The starting design is a nanobody against L-dopachrome isomerase from Verrucomicrobiota. Every structure here is computed, and every change in binding is a prediction rather than a measurement.

Target: MPYLNIETNGSLAPSKSESILKNLSTQIASLLGKPEDYVMVRIGFSPSMSFAGTTEACAFCILINLGLDDLQIPDLSQALTNAVSHALSIRPERIYLRFESPQRSHFAHNGNPFA

Starting nanobody: QVQLQESGGGLVAAGGSLRLSCAASGNNFIIIVMGWYRQAPGKERELVASISYGGRTNYADSVKGRFTISRDNAKNTVYLAMASLKPEDTAVYYCAAITRLSSSGRMKSPEDVEYWGQGTQVTVSS

The two are predicted to dock like this:
Amino acid sequence: MPYLNIETNGSLAPSKSESILKNLSTQIASLLGKPEDYVMVRIGFSPSMSFAGTTEACAFCILINLGLDDLQIPDLSQALTNAVSHALSIRPERIYLRFESPQRSHFAHNGNPFA
Amino acid sequence: QVQLQESGGGLVAAGGSLRLSCAASGNNFIIIVMGWYRQAPGKERELVASISYGGRTNYADSVKGRFTISRDNAKNTVYLAMASLKPEDTAVYYCAAITRLSSSGRMKSPEDVEYWGQGTQVTVSS
Repeated sequence: MPYLNIETNGSLAPSKSESILKNLSTQIASLLGKPEDYVMVRIGFSPSMSFAGTTEACAFCILINLGLDDLQIPDLSQALTNAVSHALSIRPERIYLRFESPQRSHFAHNGNPFA
Repeated sequence: QVQLQESGGGLVAAGGSLRLSCAASGNNFIIIVMGWYRQAPGKERELVASISYGGRTNYADSVKGRFTISRDNAKNTVYLAMASLKPEDTAVYYCAAITRLSSSGRMKSPEDVEYWGQGTQVTVSS
């Protein structure tokens, strides 16, 4: 069920893309206690991004996960920010991370809502 | 899997200090909570201290003000600085780790722990 979407103006060598995606997927599955079979990770590259008045490398990230608890967010924010920072060589202070916890009936896989 | 390796145990006089370290290794996991448990002979394993990835700490009442837990997330290493040691602190100290978020975000009982170290003996002589 977890979906991590990363939008960045950084760069990533094509030879490293698959390993970075696999590493992030494993980390997300473990961290959230979810089957990796339901984890999706996307890295989108857009050269037209700025943050704090500069176009130096930055990222905007969304994590969608069913059952997010507000008490988990502080630790999750730091853990995921560091994971993205290490994966893409982007300074943590240039990373936005947004969390979404949809209703189960509003999230579907293989034609079936999670109810 | 995560493997935990403790170091820094030993014999120390009452009132003395020790610093335990525990390095975590293994495949590509984020360790969300690290901590220390201890077990004295004939007693159950009890939580000593825990620290979340974000730095939130918990301490057993018996060690508050004397022990300090810290972690280095880049090294996947947790530390326990033990000061003003007492004979009742004598125990095997076990490193503990959790890689999954829980609703409490804390280690409350040994059953919450996913990974254990092998333990390091701390002996405080009177």

Numbering runs sequentially along each chain, with no antibody scheme. The nanobody sits across a mostly helical surface. In CDR1, Asn28 and Phe29 meet target Asn23 and Ser30, while Ile30 and Ile32 lie against target Leu31. In CDR2, Ser52, Gly54 and Arg56 converge on target Asp75, and Tyr53 reaches target Gln78, Ala79 and Asn82. CDR3 contributes Thr99, Arg100 and Leu101 around target Ser30 to Gly33. All mutations below are in the nanobody.

## Step 1: Position 28

Against the starting design, Asn28 to Ile is predicted to lose on binding. The asparagine hydrogen-bonds to the backbone of target Asn23, whereas isoleucine has no polar group and finds no lasting contact. Its CDR1 neighbors rearrange too, with Phe29 leaving target Ser30 for Gln27 and Ala83.

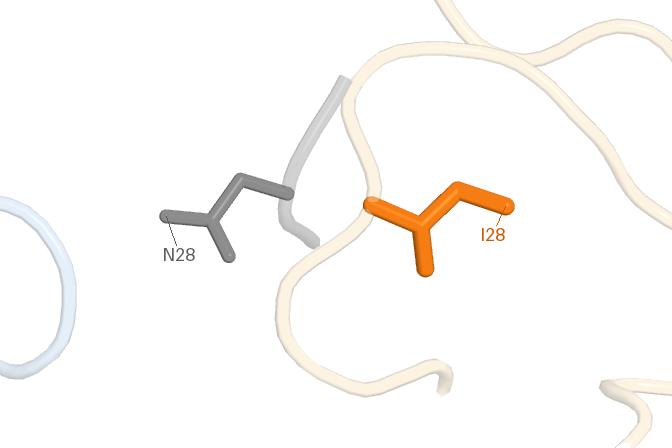
Asn28 to Ile, with the old binder overlaid on the new pose, the old side chain gray and the new orange; target residues, blue elsewhere, are too distant to draw. In every panel, a dashed line is a polar contact in that particular model; the text follows the consensus of the predictions, so the two can differ.

## Step 2: Position 101

Versus the current lead, still the starting design, Leu101 to Val is modelled as an equally good binder. Valine keeps the backbone hydrogen bond to target Leu31 and the contacts with Leu31, Gln72 and Leu76, so a shorter hydrophobe seems sufficient. Thr99 loses its bond to target Ser30, and leucine stays.

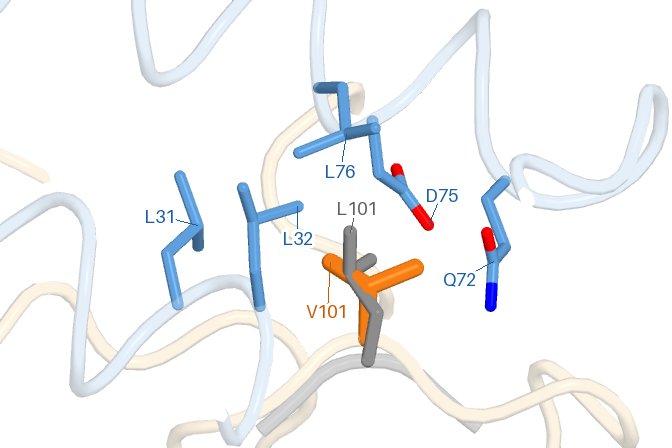
Leu101 to Val beside target Leu31, Gln72 and Leu76.

## Step 3: Position 32

Ile32 to Tyr is predicted to reduce affinity sharply. Isoleucine fits against target Leu31 and Asp75, but the variant cannot be placed reliably. A bulky ring may simply not fit there.

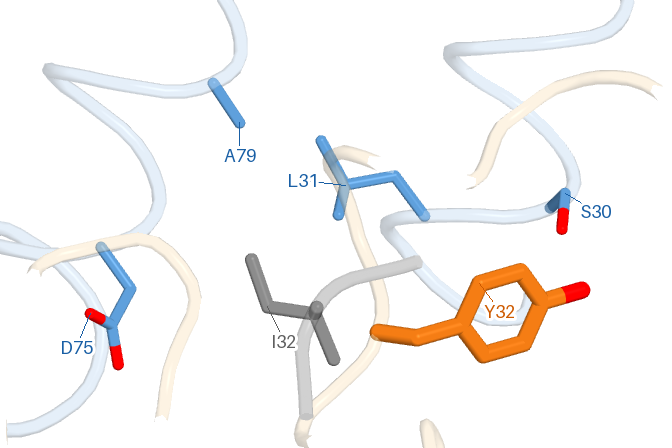
Ile32 to Tyr, overlaid on the earlier pose near target Leu31 and Asp75.

## Step 4: Positions 99, 100, 103 and 107

Thr99 to Asp, Arg100 to Gln, Ser103 to Thr and Met107 to Leu together lose to the current lead on predicted binding. Asp99 only grazes target Ser30, where threonine makes a hydrogen bond. Gln100 still meets target Gly33, and the other two remain peripheral. The missing bond is a plausible but unisolated cause.

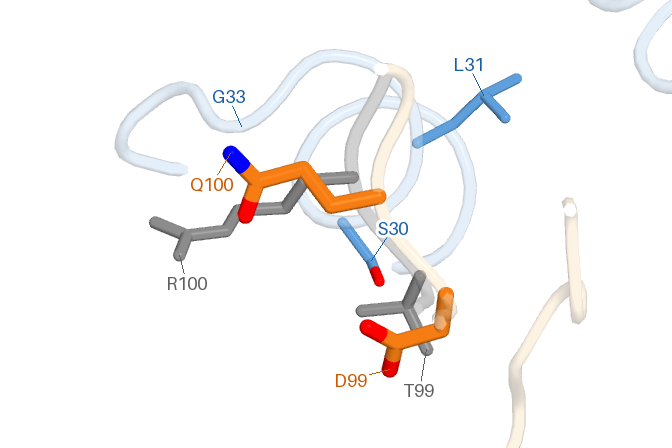
Thr99 to Asp and Arg100 to Gln near target Ser30, Leu31 and Gly33.

## Step 5: Positions 52, 54, 100 and 101

The variant with Ser52 to Met, Gly54 to Asn, Arg100 to Leu and Leu101 to Ile is expected to be a much weaker binder. Its placement is uncertain. Methionine cannot replace the serine hydroxyl that bonds to target Asp75, though any of the four could contribute.

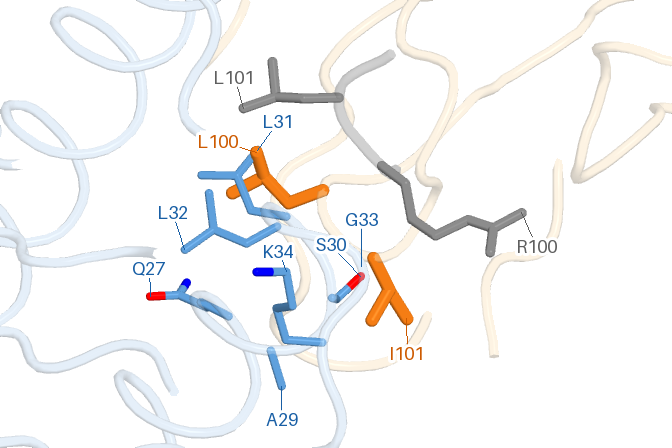
Arg100 to Leu and Leu101 to Ile, overlaid on the earlier pose near target Leu31 and Gly33.

## Step 6: Position 54

Gly54 to Arg is predicted to preserve affinity. The backbone bond to target Asp75 survives, arginine adds contact with Pro74, Asp75 and Gln78, and Tyr53 also engages Asp75. The cost of ordering a long, flexible side chain may cancel these gains. The lead is unchanged.

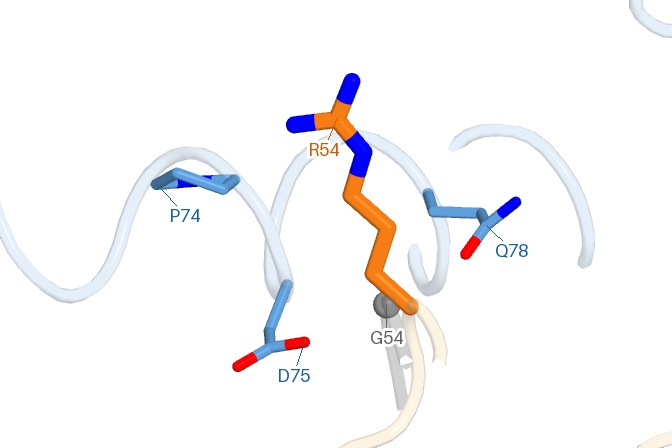
Gly54 to Arg beside target Pro74, Asp75 and Gln78.

## Step 7: Positions 30, 99, 102 and 103

Ile30 to Val, Thr99 to Leu, Ser102 to Pro and Ser103 to Glu lose on computed binding. Valine keeps target Leu31 but no longer reaches Gln27 or Ala79, and Leu99 cannot hydrogen-bond to target Ser30. Positions 102 and 103 stay marginal. Ile32 also loses contact with target Asp75, so the damage may be spread out.

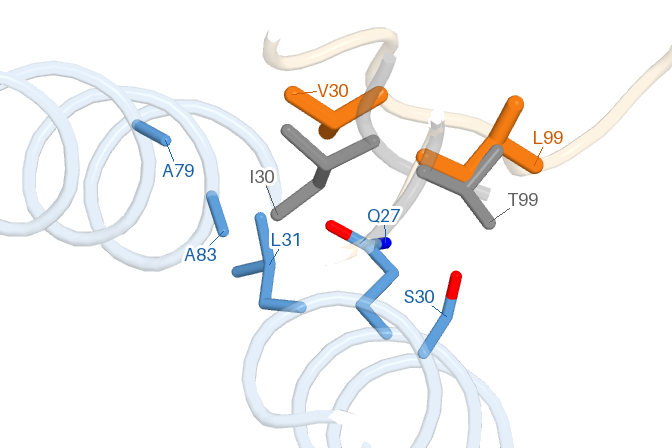
Ile30 to Val and Thr99 to Leu near target Gln27, Ser30, Leu31 and Ala79.

## Step 8: Positions 28, 54, 100 and 101

Combining Asn28 to Leu, Gly54 to Tyr, Arg100 to Lys and Leu101 to Val gives a far weaker predicted binder. No dependable binding mode emerges. Val101 is tolerated alone, which points toward the others, including another hydrophobe in place of the hydrogen-bonding Asn28.

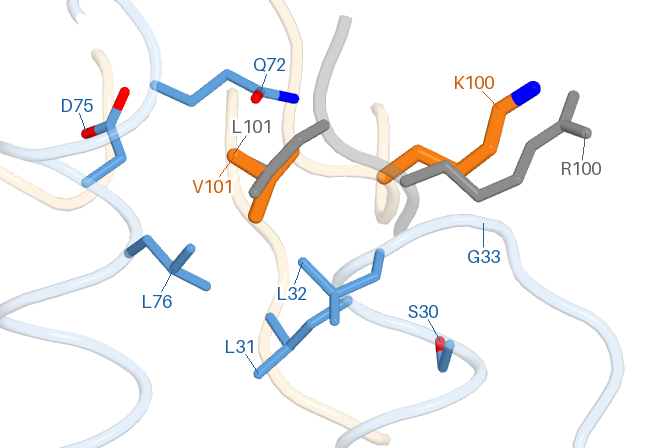
Arg100 to Lys and Leu101 to Val near target Leu31, Gly33, Gln72 and Leu76.

## Step 9: Positions 28, 53, 56 and 101

Asn28 to Thr, Tyr53 to His, Arg56 to Lys and Leu101 to Ser are predicted to cut affinity heavily. The complex is too uncertain to interpret. The set alters all three loops, including Arg56's salt bridge to target Asp75 and Leu101's hydrophobic contact with target Leu31 and Leu76.

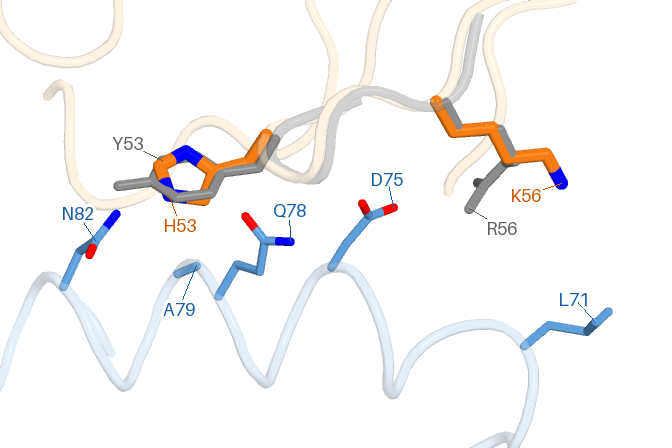
Tyr53 to His and Arg56 to Lys, overlaid on the earlier pose near target Asp75, Gln78 and Asn82.

## Step 10: Position 54

Against the current lead, Gly54 to Ala wins on predicted binding. Alanine keeps the backbone bond to target Asp75 and adds contact with Pro74, Asp75 and Gln78. Tyr53 gains a backbone bond and contact with Asp75, while resting less on Asn82. A methyl group thus reaches the same residues as arginine, presumably at less cost. Ala54 is carried forward.

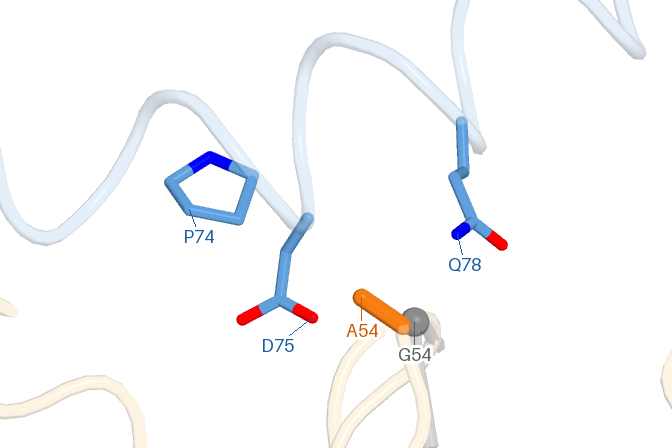
Gly54 to Ala beside target Pro74, Asp75 and Gln78.

## Step 11: Positions 28, 30, 52 and 102

Versus the Ala54 lead, the variant with Asn28 to Tyr, Ile30 to Pro, Ser52 to His and Ser102 to Leu is modelled as much weaker. It has no trustworthy placement. Proline could distort CDR1, and rings replace the small side chains bonding to target Asn23 and Asp75.

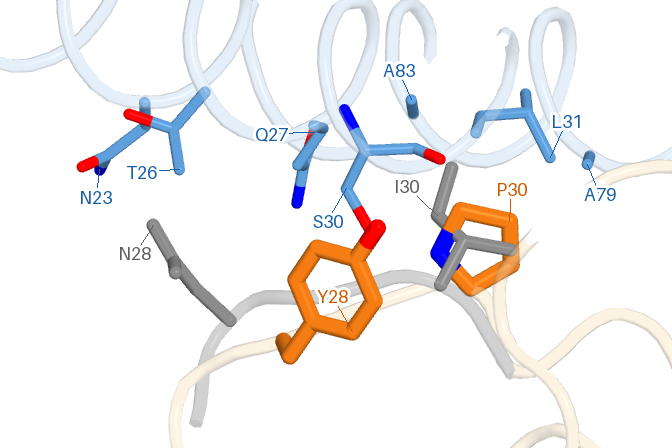
Asn28 to Tyr and Ile30 to Pro, overlaid on the earlier pose near target Asn23, Gln27 and Leu31.

## Step 12: Positions 29, 98, 103 and 105

Phe29 to Leu, Ile98 to Asn, Ser103 to Arg and Gly105 to Met are predicted to enhance affinity. Leu29 keeps the contact with target Ser30, Asn98 makes no lasting contact, and Arg103 only brushes target Asp69, Leu71 and Gln72. Met105 rests against target Asp75, which glycine merely skims. That is the visible difference, but the credit belongs to the set, and all four join the lead.

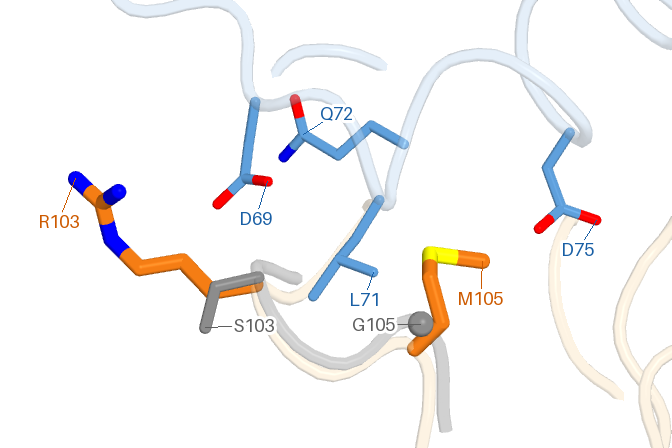
Ser103 to Arg and Gly105 to Met near target Asp69, Leu71, Gln72 and Asp75.

## Step 13: Position 53

Tyr53 to Glu loses badly on predicted binding, and the variant's position becomes uncertain. Tyrosine covers target Asp75, Gln78 and Ala79 and hydrogen-bonds to Asn82. Glutamate gives up that broad ring and probably brings a repulsive charge near Asp75.

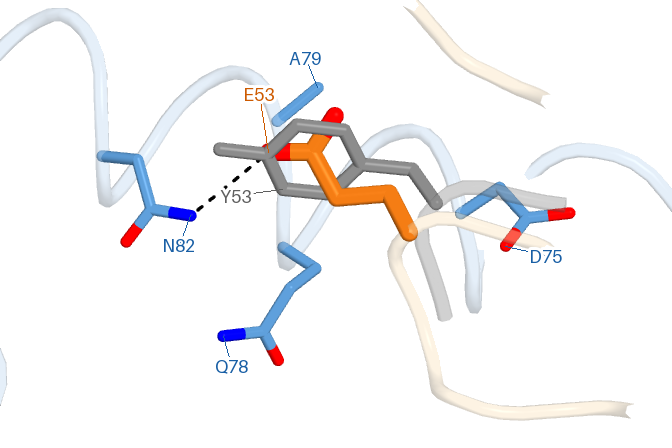
Tyr53 to Glu, overlaid on the earlier pose near target Asp75, Gln78, Ala79 and Asn82.

## Step 14: Position 102

Versus the current lead, Ser102 to Ile is expected to be the stronger binder. Serine hardly reaches target Gln72, but now the backbone hydrogen-bonds to it, and Met105 contacts it too. The branched side chain may help by shaping CDR3. Ile102 is kept.

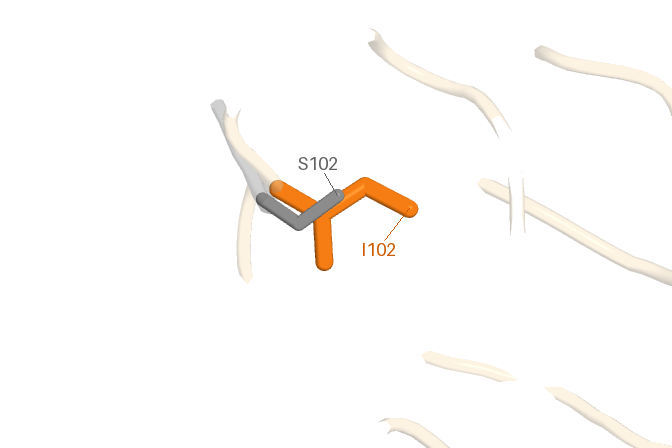
Ser102 to Ile, with no target residue near enough to draw.

## Step 15: Position 107

Met107 to Leu is predicted to leave affinity about the same. Neither side chain stays in contact with the target, and methionine remains.

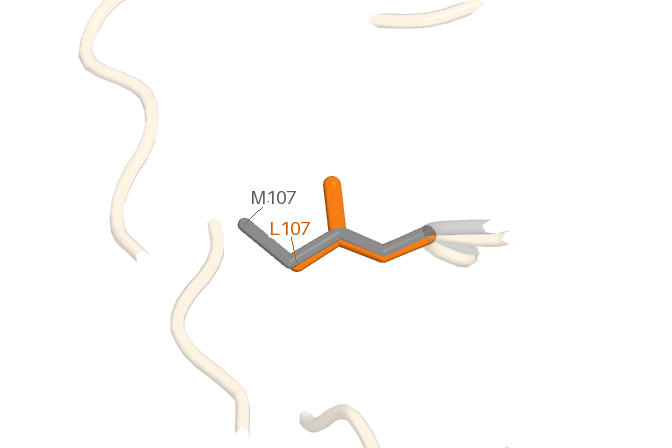
Met107 to Leu, with no target residue in drawing range.

## Step 16: Positions 52, 53, 54 and 100

Ser52 to Leu, Tyr53 to Lys, Ala54 to Met and Arg100 to Lys fall far behind on computed binding. No credible arrangement is found. The set removes the hydroxyl, ring and compact side chain around target Asp75 at once, so their effects cannot be separated.

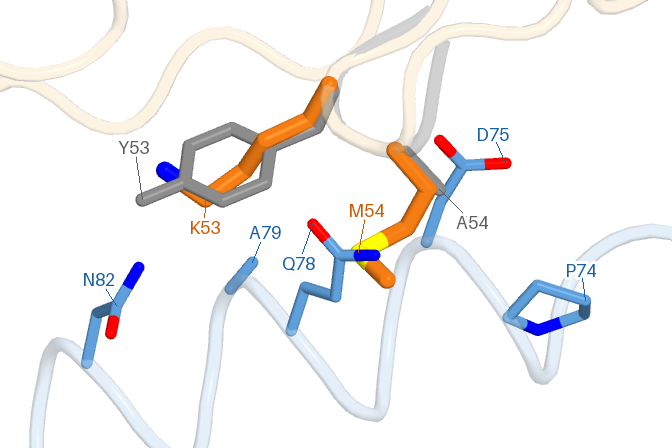
Tyr53 to Lys and Ala54 to Met, overlaid on the earlier pose near target Pro74, Asp75 and Gln78.

## Step 17: Position 108

The Lys108 to Thr variant is modelled as an equally good binder. Neither residue engages the target steadily, which probably explains the tie. Lysine stays.

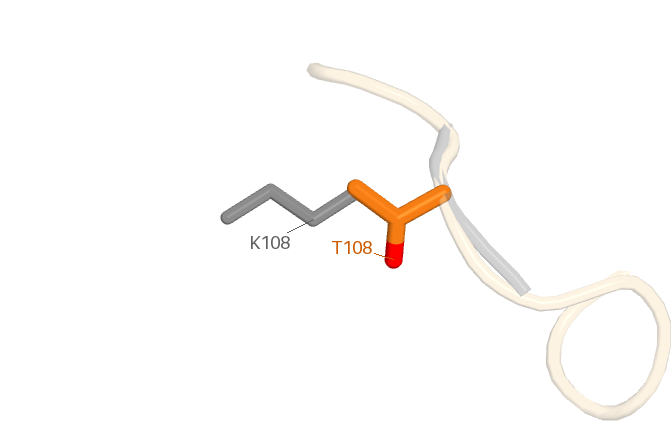
Lys108 to Thr, too far from the target for any of its residues to be drawn.

## What the predictions favor

The best design comes from step 14 and carries Leu29, Ala54, Asn98, Ile102, Arg103 and Met105. It is predicted to bind far better than the start, with a confidently modelled interface.

Final nanobody: QVQLQESGGGLVAAGGSLRLSCAASGNNLIIIVMGWYRQAPGKERELVASISYAGRTNYADSVKGRFTISRDNAKNTVYLAMASLKPEDTAVYYCAANTRLIRSMRMKSPEDVEYWGQGTQVTVSS

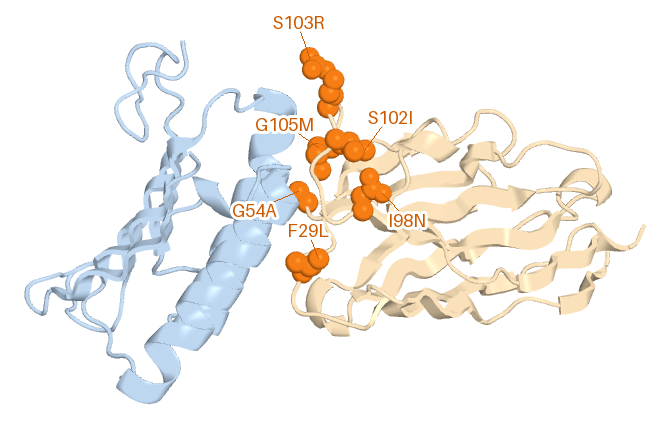
The final complex, with the target pale blue, the nanobody pale orange and the changed side chains as orange spheres.

The predictions favor aliphatic side chains around target Leu31: isoleucine at nanobody positions 30 and 32, and leucine or valine at 101. Around target Asp75, they favor a hydroxyl at 52, tyrosine at 53 and a small alanine at 54. Ile102 and Met105 extend the interface to target Gln72, although Met105 is never tested alone. Asn28 and Thr99 are worth keeping for their hydrogen bonds to target Asn23 and Ser30, while 107 and 108 tolerate the swaps tried.

Avoid a hydrophobe at 28, a bulky ring at 32 and an acid at 53, and be wary of changing several contact residues at once.